# Mutations in a minibinder directed at a bacterial Hsp20/alpha crystallin family protein

Target sequence: MAKNLFKVAPDTVAYADGKTHKLIVEFAIPGAPTETIDVKILGDSIHLKAPAKNIEYVAVLALTWPVKPDKGEATYEHGLLRIEVPFKDPMEDAVKVVVKTGAVETKPKISTTGVAPPAVERSNDKAVAGKAV

Starting binder sequence: DEPITFEFVILSPVDDGTTSYTIFHVDGVAGRAYVYKGRARSPRQLRAVHRMIRRSRRLQRRLGRRDPRRYNREFRRLLRRFQREMRRLQ

The two are predicted to dock like this:
């Protein structure tokens, strides 16, 4: 019969490496078998569940600077889970909008201009141009 | 090369129905990191934590790269408001 494990916050160290432009996160999860470690990376969060013998390590990191989830890497050694994930340049997803001259004067205000999605910074057009990868 | 200033918030739900939180603030301008720990003991308090996260994300988008010193000042004000809200909601 499966046991209900006590949920425990893992000891966590996190920092940014400005030279590699990566977020580094280290979770201390001693006793968690490698195959039970569940790490999910989203653009604005990292989710950890790692059951061990009598406890389950659980953490959600909510990030204020977005990351590139598909470029995340995780290694686990000596009870230390290390995650490296590059930060996302805010202009990387920017879309240039073609300005149109329209006859209908009222509709443009409805479109909730570039305030809604991940805060595209209009002052950094060059960063968008550099994303040819 | 470039100083990075940001936050992240670690949320860990625990078995008693509360949520442990840790706010880690990396001040890349000063070269320091600050840690603020606490527990959300009610749904209202947990919603306040998420509201603080959303406010921090908006502030980061507006100022974090362009003016990290002002970002740090504004984040400290946001954090003080959050702490007052948490005390009021207990």
């Amino acid at each position: 019969m499966a046991k209900n494990l006590f949920k425990v916050a893992p000891d966590t160290v996190a920092y940014a490496d400005g030279k590699t432009h990566k977020l580094i996160v280290e979770f201390a999860i001693p006793g968690a078998p490698t195959e039970t470690i569940d790490v999910k990376i989203l653009g604005d969060s990292i989710h950890l569940k790692a059951p061990a013998k009598n406890i389950e390590y659980v953490a959600v990191l909510a990030l204020t600077w977005p990351v590139k989830p598909d470029k995340g890497e995780a290694t686990y050694e000596h009870g230390l889970l290390r995650i490296e994930v590059p930060f996302k340049d805010p202009m990387e997803d920017a879309v240039k909008v073609v300005v149109k001259t329209g006859a209908v004067e009222t509709k443009p205000k409805i479109s909730t201009t570039g305030v809604a999605p991940p805060a595209v910074e209009r002052s950094n057009d060059k960063a968008v141009a550099g994303k040819a990868v | 090369d470039e100083p990075i200033t940001f936050e992240f918030v670690i949320l860990s739900p625990v078995d008693d129905g509360t949520t442990s939180y840790t706010i880690f603030h990396v001040d890349g301008v000063a070269g320091r990191a600050y840690v603020y720990k606490g527990r959300a003991r009610s749904p209202r308090q947990l919603r306040a934590v998420h509201r603080m996260i959303r406010r921090s994300r908006r502030l980061q988008r507006r100022l974090g790269r362009r003016d990290p010193r002002r970002y740090n000042r504004e984040f400290r004000r946001l954090l003080r408001r959050f702490q007052r809200e948490m005390r009021r909601l207990q």

The site on this Hsp20 family protein centres on a β-strand running from Val58 to Leu63, followed by Thr64 and Trp65. Beside it lies a largely nonpolar surface that includes Ala14, Ala16 and Phe87, while nearby loops carry the acidic Asp44 and Asp89. The 90-residue binder pairs its first strand with the target strand and sets its first helix against target Asp44, Ala62, Thr64 and Trp65.

All structures and binding effects described here are computed, and none has been checked by experiment. Mutations always refer to the binder, and each trial is built on and compared with the current lead, initially the starting design.

Trial 1. The mutation p.Val9Asp replaces a first-strand valine whose backbone hydrogen-bonds to that of target Ala62. Predicted affinity falls, and the mutation is dropped. The variant has no reliable modelled position on the target. Although the original bond does not involve the side chain, valine favors a β-strand and aspartate does not, so the pairing probably becomes harder to maintain.

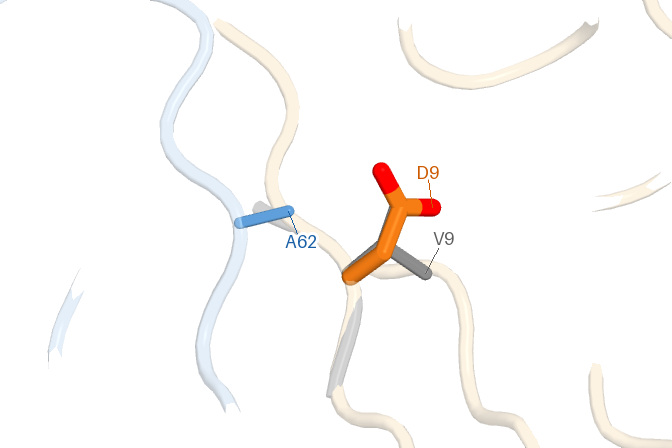
Close-up of p.Val9Asp near target Ala62, with the old side chain in gray, the new one in orange and target residues in blue. Here and below, any dashes link polar atoms that lie close in one sampled model; the text counts only contacts that most of the models share.

Trial 2. The pair p.Asp1Asn/p.Phe24Val alters the N-terminal residue, which has no consistent target contact, and a second-strand phenylalanine that grazes target Ala14. Predicted binding is essentially unchanged, and the current lead stays. The binder shifts on the target, and neither new residue makes a lasting contact. Neither original side chain appears essential at this stage.

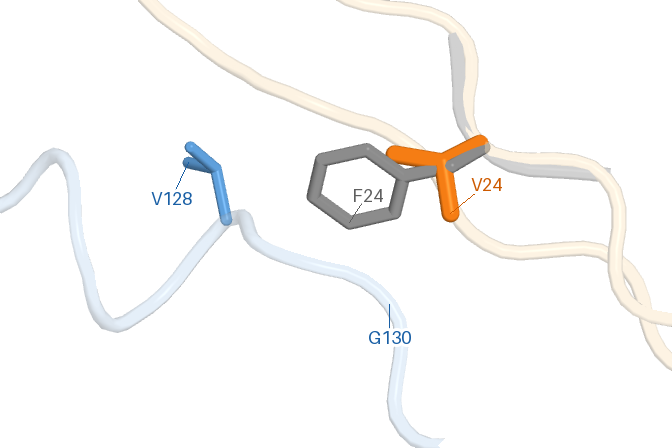
The p.Phe24Val site with target Val128 and Gly130, the old binder superimposed on the new pose.

Trial 3. In p.Ser12Trp, tryptophan replaces a first-strand serine that rests against target Ala9 and hydrogen-bonds to the backbone of target Val58. The change is predicted to impair binding and is not kept. No dependable bound arrangement emerges. A likely explanation is that the indole is too large for this spot and cannot reproduce the short hydroxyl bond.

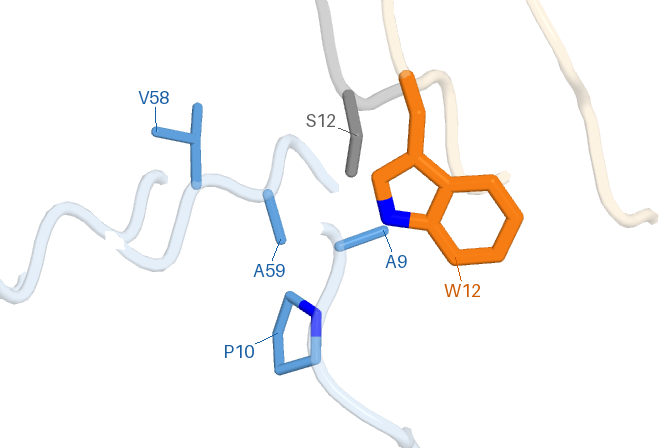
The p.Ser12Trp site with target Ala9, Pro10, Val58 and Ala59.

Trial 4. The mutation p.Ile10Phe puts an aromatic ring on the first strand, where isoleucine contacts target Thr12 and Leu61. Predicted binding is reduced, so isoleucine stays. The modelled complex is too uncertain to assign new contacts. Both residues are hydrophobic, which points to the size or rigid shape of the ring as the difficulty.

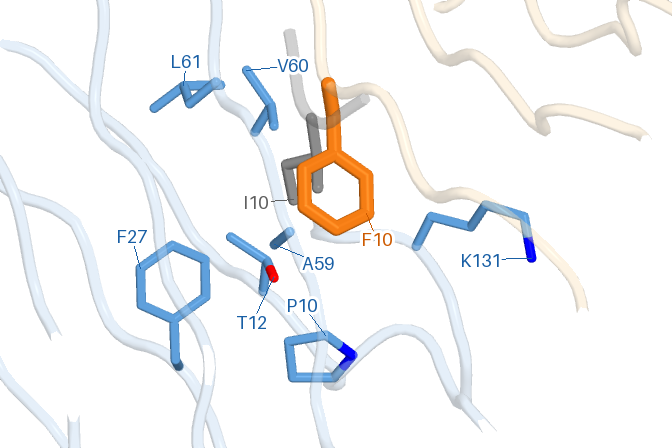
The p.Ile10Phe site among target residues including Thr12, Phe27, Ala59 and Leu61.

Trial 5. With p.Ser12Phe, phenylalanine takes the place of the serine that meets target Ala9 and Val58. The mutation is predicted to be deleterious and is discarded. The binder cannot be placed with confidence. As with tryptophan, a bulky ring replaces a small hydrogen-bonding group, and either crowding or the missing hydroxyl could be responsible.

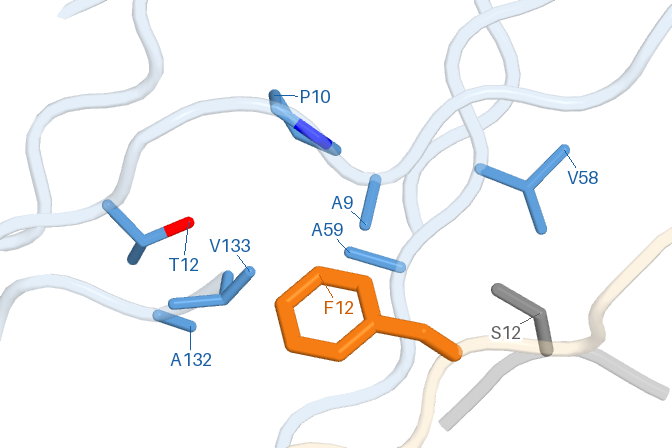
The p.Ser12Phe site with target residues including Ala9, Thr12 and Val58.

Trial 6. The mutation p.Phe24Tyr adds a hydroxyl to the second-strand ring that lightly brushes target Ala14. It is predicted to be neutral, and phenylalanine is retained. Tyr24 forms a hydrogen bond to the backbone of target Thr12. That bond may only repay the cost of removing water from the polar groups, so an added contact need not bring a net gain.

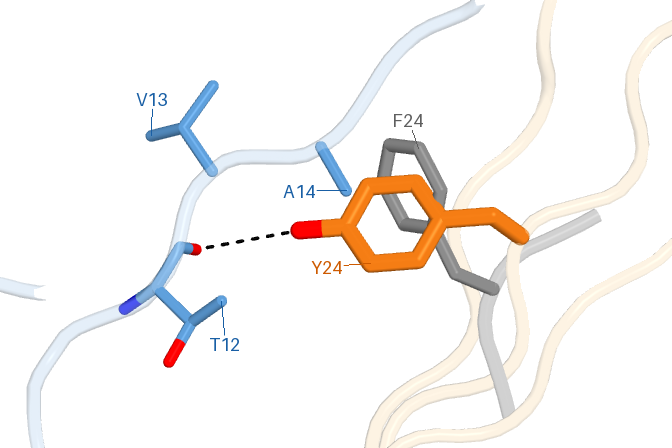
The p.Phe24Tyr site beside target Thr12, Val13 and Ala14.

Trial 7. The combination p.Ser12Asp/p.Asp15Tyr changes the serine at target Ala9 and Val58, together with a loop aspartate that touches target Phe6. Predicted affinity falls, and neither mutation is kept. The new contacts cannot be read reliably. A charged aspartate cannot donate a hydrogen bond as serine can, and tyrosine adds bulk to the loop, but this trial does not separate the two effects.

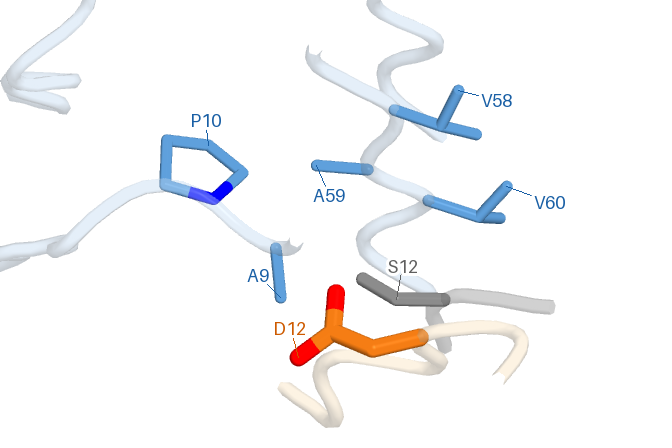
The p.Ser12Asp site with target Ala9, Pro10 and Val58 to Val60.

Trial 8. In p.Ser12Phe/p.Ile53Lys, the same serine is replaced along with a first-helix isoleucine that lies against target Ala62. Predicted binding is sharply reduced, and the starting design remains the current lead. No well-defined complex results. The loss exceeds that from p.Ser12Phe alone, suggesting that Lys53 adds a penalty, plausibly by bringing a charge into a nonpolar contact.

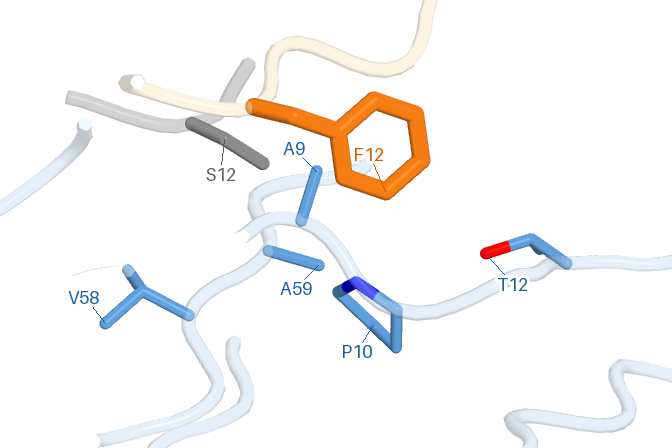
The p.Ser12Phe site in the double mutant, with target residues including Ala9 and Val58.

Trial 9. The mutation p.Phe8Ala removes a first-strand ring that contacts target Ala14, Leu61 and Leu63. Predicted affinity rises greatly, and the variant becomes the current lead. Ala8 touches only target Leu61. Elsewhere, binder Ile4 gains contacts with target His21 and Trp65, and binder Phe6 exchanges target Ala16 for Tyr15. The ring at position 8 may have been a wedge, whose removal lets the neighboring residues settle onto the target.

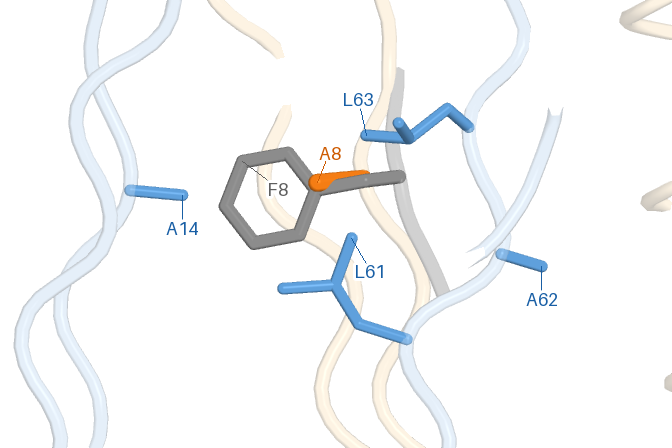
The p.Phe8Ala site with target Ala14 and Leu61 to Leu63.

Trial 10. In the first helix, p.Arg57Thr replaces an arginine that forms a salt bridge with target Asp44, hydrogen-bonds to the target backbone at Asp44 and Leu63, and lies against Asp44 and Thr64. The change is predicted to impair binding severely and is rejected. Thr57 only grazes target Leu63 and Thr64. Binder Phe6 also loses target Tyr15, and binder Arg65 loses its bond to the backbone of target Lys88. Threonine presumably lacks both the reach and the charge to anchor the helix here.

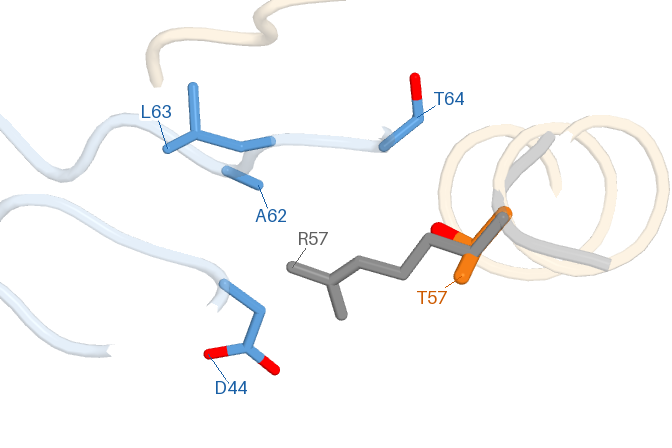
The p.Arg57Thr site with target Asp44 and Ala62 to Thr64.

Trial 11. The mutation p.Arg65Leu alters a loop arginine that, in the current lead, contacts target Trp65 and Pro90 and hydrogen-bonds to the backbone of target Lys88. It is predicted to be deleterious, so arginine stays. Leucine preserves the packing but cannot make the hydrogen bond. The polar, charged tip of arginine therefore seems to matter, perhaps also because target Asp89 is close by.

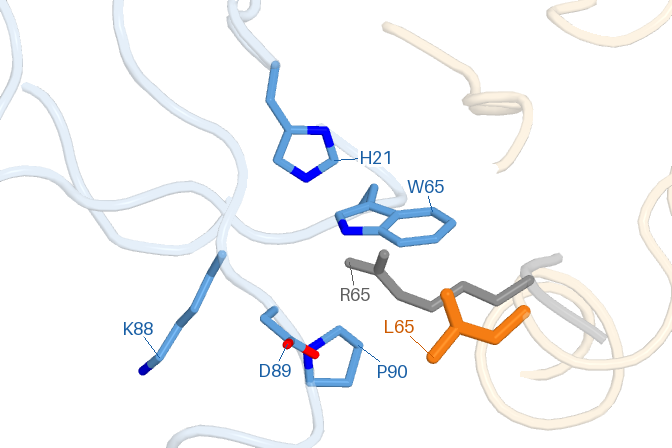
The p.Arg65Leu site with target His21, Trp65 and Lys88 to Pro90.

Trial 12. Near the N-terminus, p.Ile4Ala shortens a loop residue nestled among target Ala16, His21, Trp65 and Phe87. Predicted affinity falls, and the mutation is set aside. Ala4 has no persistent contact. Binder Glu2 and Pro3 now reach target Phe87, and Pro3 also meets target Trp65, but binder Phe6 leaves that tryptophan and binder Arg65 loses target Lys88 and Pro90. The rearrangement apparently cannot substitute for a larger hydrophobic side chain filling this patch.

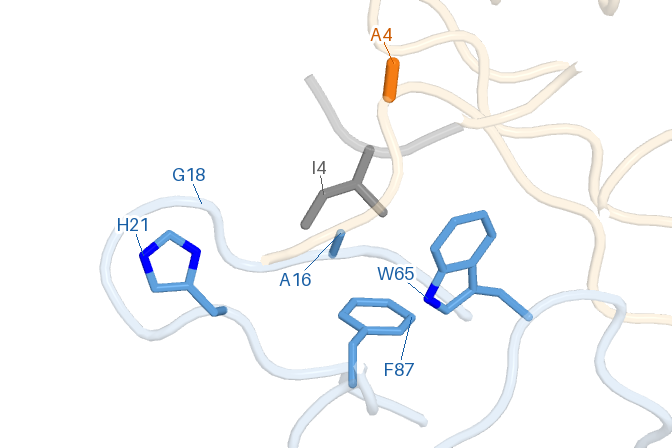
The p.Ile4Ala site with target Ala16, Gly18, His21, Trp65 and Phe87.

Trial 13. The mutation p.Ile10Leu moves the branch point of the side chain facing target Thr12 and Leu61. Predicted binding is improved, making this variant the current lead. Leu10 keeps those partners and adds target Ala59, while binder Phe24 gains target Leu61. Hydrogen bonds from the side chains of binder Glu7 to target Thr64 and binder Arg65 to target Lys88 are lost. Shape is the likely reason: leucine seems to fill the space better than isoleucine without the bulk of phenylalanine, although that ring was tried only with binder Phe8 present.

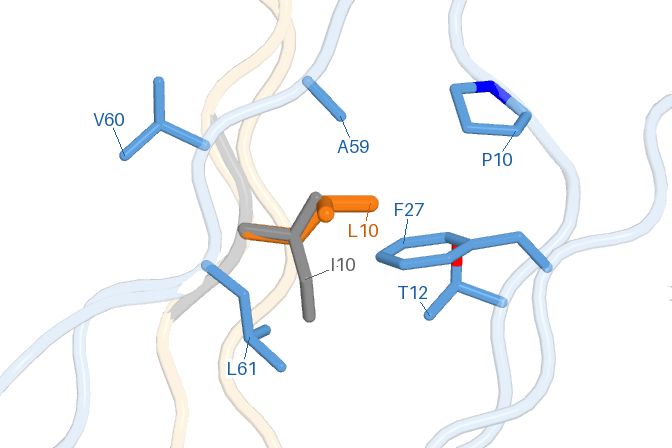
The p.Ile10Leu site among target residues including Thr12, Ala59 and Leu61.

Trial 14. Next along the strand, p.Leu11Ile changes a residue whose backbone pairs with that of target Val60. The mutation is predicted to be neutral and is not carried forward. Ile11 maintains the pairing, and the side chain of binder Glu7 regains its bond to target Thr64. Position 11 appears to act mainly through its backbone, which either isomer can present.

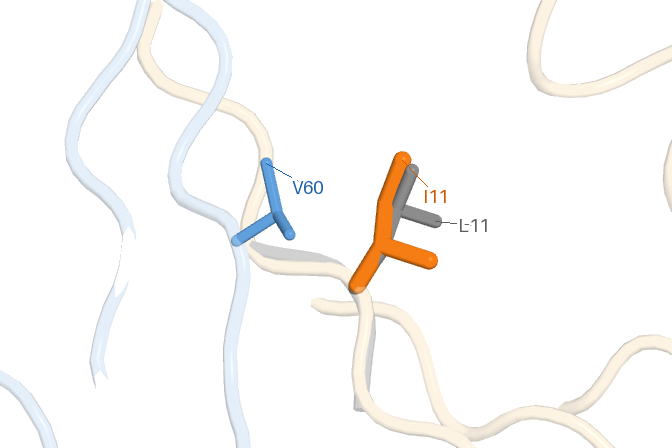
The p.Leu11Ile site opposite target Val60.

Trial 15. The pair p.Glu7Ala/p.Ala33Val replaces a first-strand glutamate, which touches target Thr64 and bonds to it through the backbone, and a third-strand alanine with no regular target contact. Together they are predicted to be beneficial, and both enter the current lead. Ala7 keeps the backbone bonds, and Val33 lightly touches target Ala14 and Tyr15. Binder Val26 gains target Tyr15, and binder Gln60 now hydrogen-bonds to target Thr64. Alanine may leave room for Gln60, or valine may help seat the sheet, but neither mutation can be credited alone.

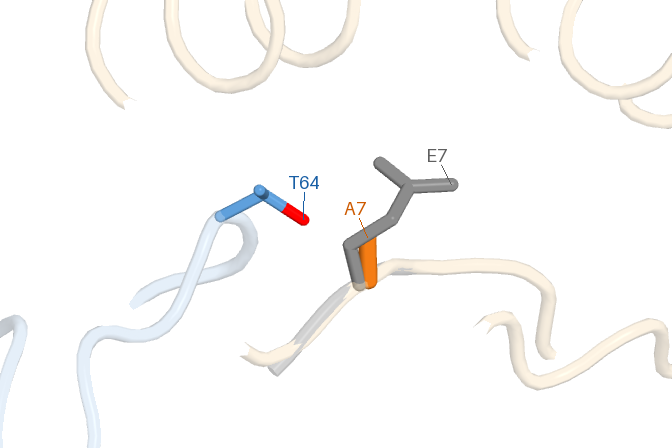
The p.Glu7Ala site opposite target Thr64.

Trial 16. The mutation p.Asp15Ser removes the charge from the loop residue that rests on target Phe6. Predicted binding is about the same, so the current lead stands. Ser15 keeps that contact, touches target Lys7 and hydrogen-bonds to its backbone. Binder Val14 gains target Lys7 and Val8, and binder Val33 settles against target Tyr15. However, binder Phe6 loses target Trp65 and binder Pro13 loses target Val58, so the gains and losses may cancel.

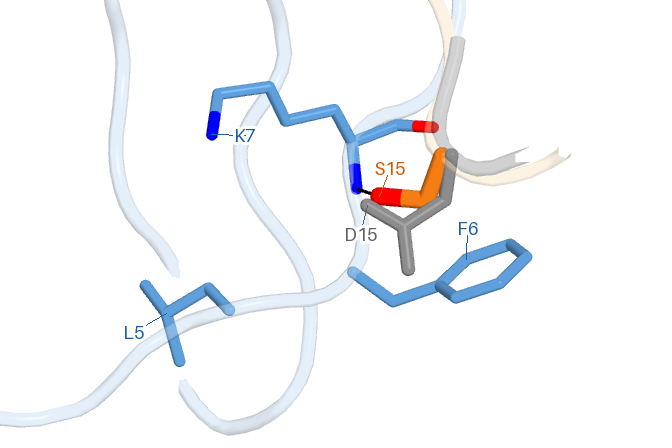
The p.Asp15Ser site with target Leu5, Phe6 and Lys7.

The best design overall carries p.Glu7Ala/p.Phe8Ala/p.Ile10Leu/p.Ala33Val. Its predicted binding is greatly improved over the start, and its interface is modelled with confidence.

Final binder sequence: DEPITFAAVLLSPVDDGTTSYTIFHVDGVAGRVYVYKGRARSPRQLRAVHRMIRRSRRLQRRLGRRDPRRYNREFRRLLRRFQREMRRLQ

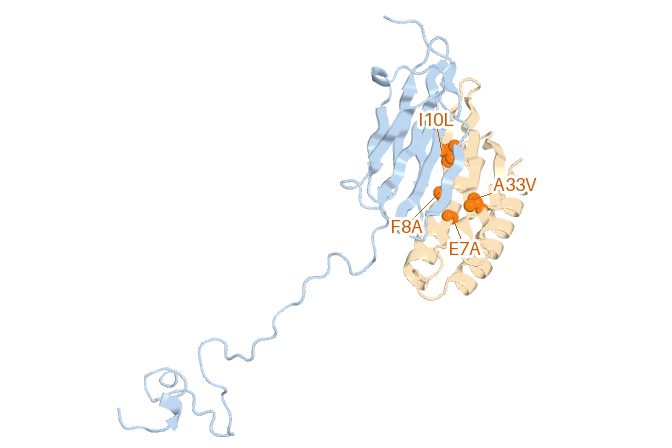
The final complex, with the target in pale blue, the binder in pale orange and side chains that differ from the start as orange spheres.

The predictions favor a binder whose strand pairs through residues 7, 9 and 11 with the backbone of target Thr64, Ala62 and Val60. Valine suits position 9, and leucine or isoleucine serves at 11. Alanine at 7 is favored together with valine at 33. Between the paired residues, fit appears to count for more than bulk: position 8 prefers a small alanine against target Leu61, and position 10 prefers leucine against target Thr12, Ala59 and Leu61. Position 12 does best with a small hydrogen-bonding serine at target Val58.

Around the strand, the predictions favor sizeable hydrophobic side chains at binder position 4, near target His21 and Phe87, and probably at 53, over target Ala62. They also favor arginine at 65, beside target Trp65 and Asp89, and especially at 57, opposite target Asp44. Binder positions 15 and 24 tolerate some variation. The changes to avoid are aromatic rings at 8, 10 or 12, aspartate at 9, probably lysine at 53, truncation of Ile4 and loss of either arginine.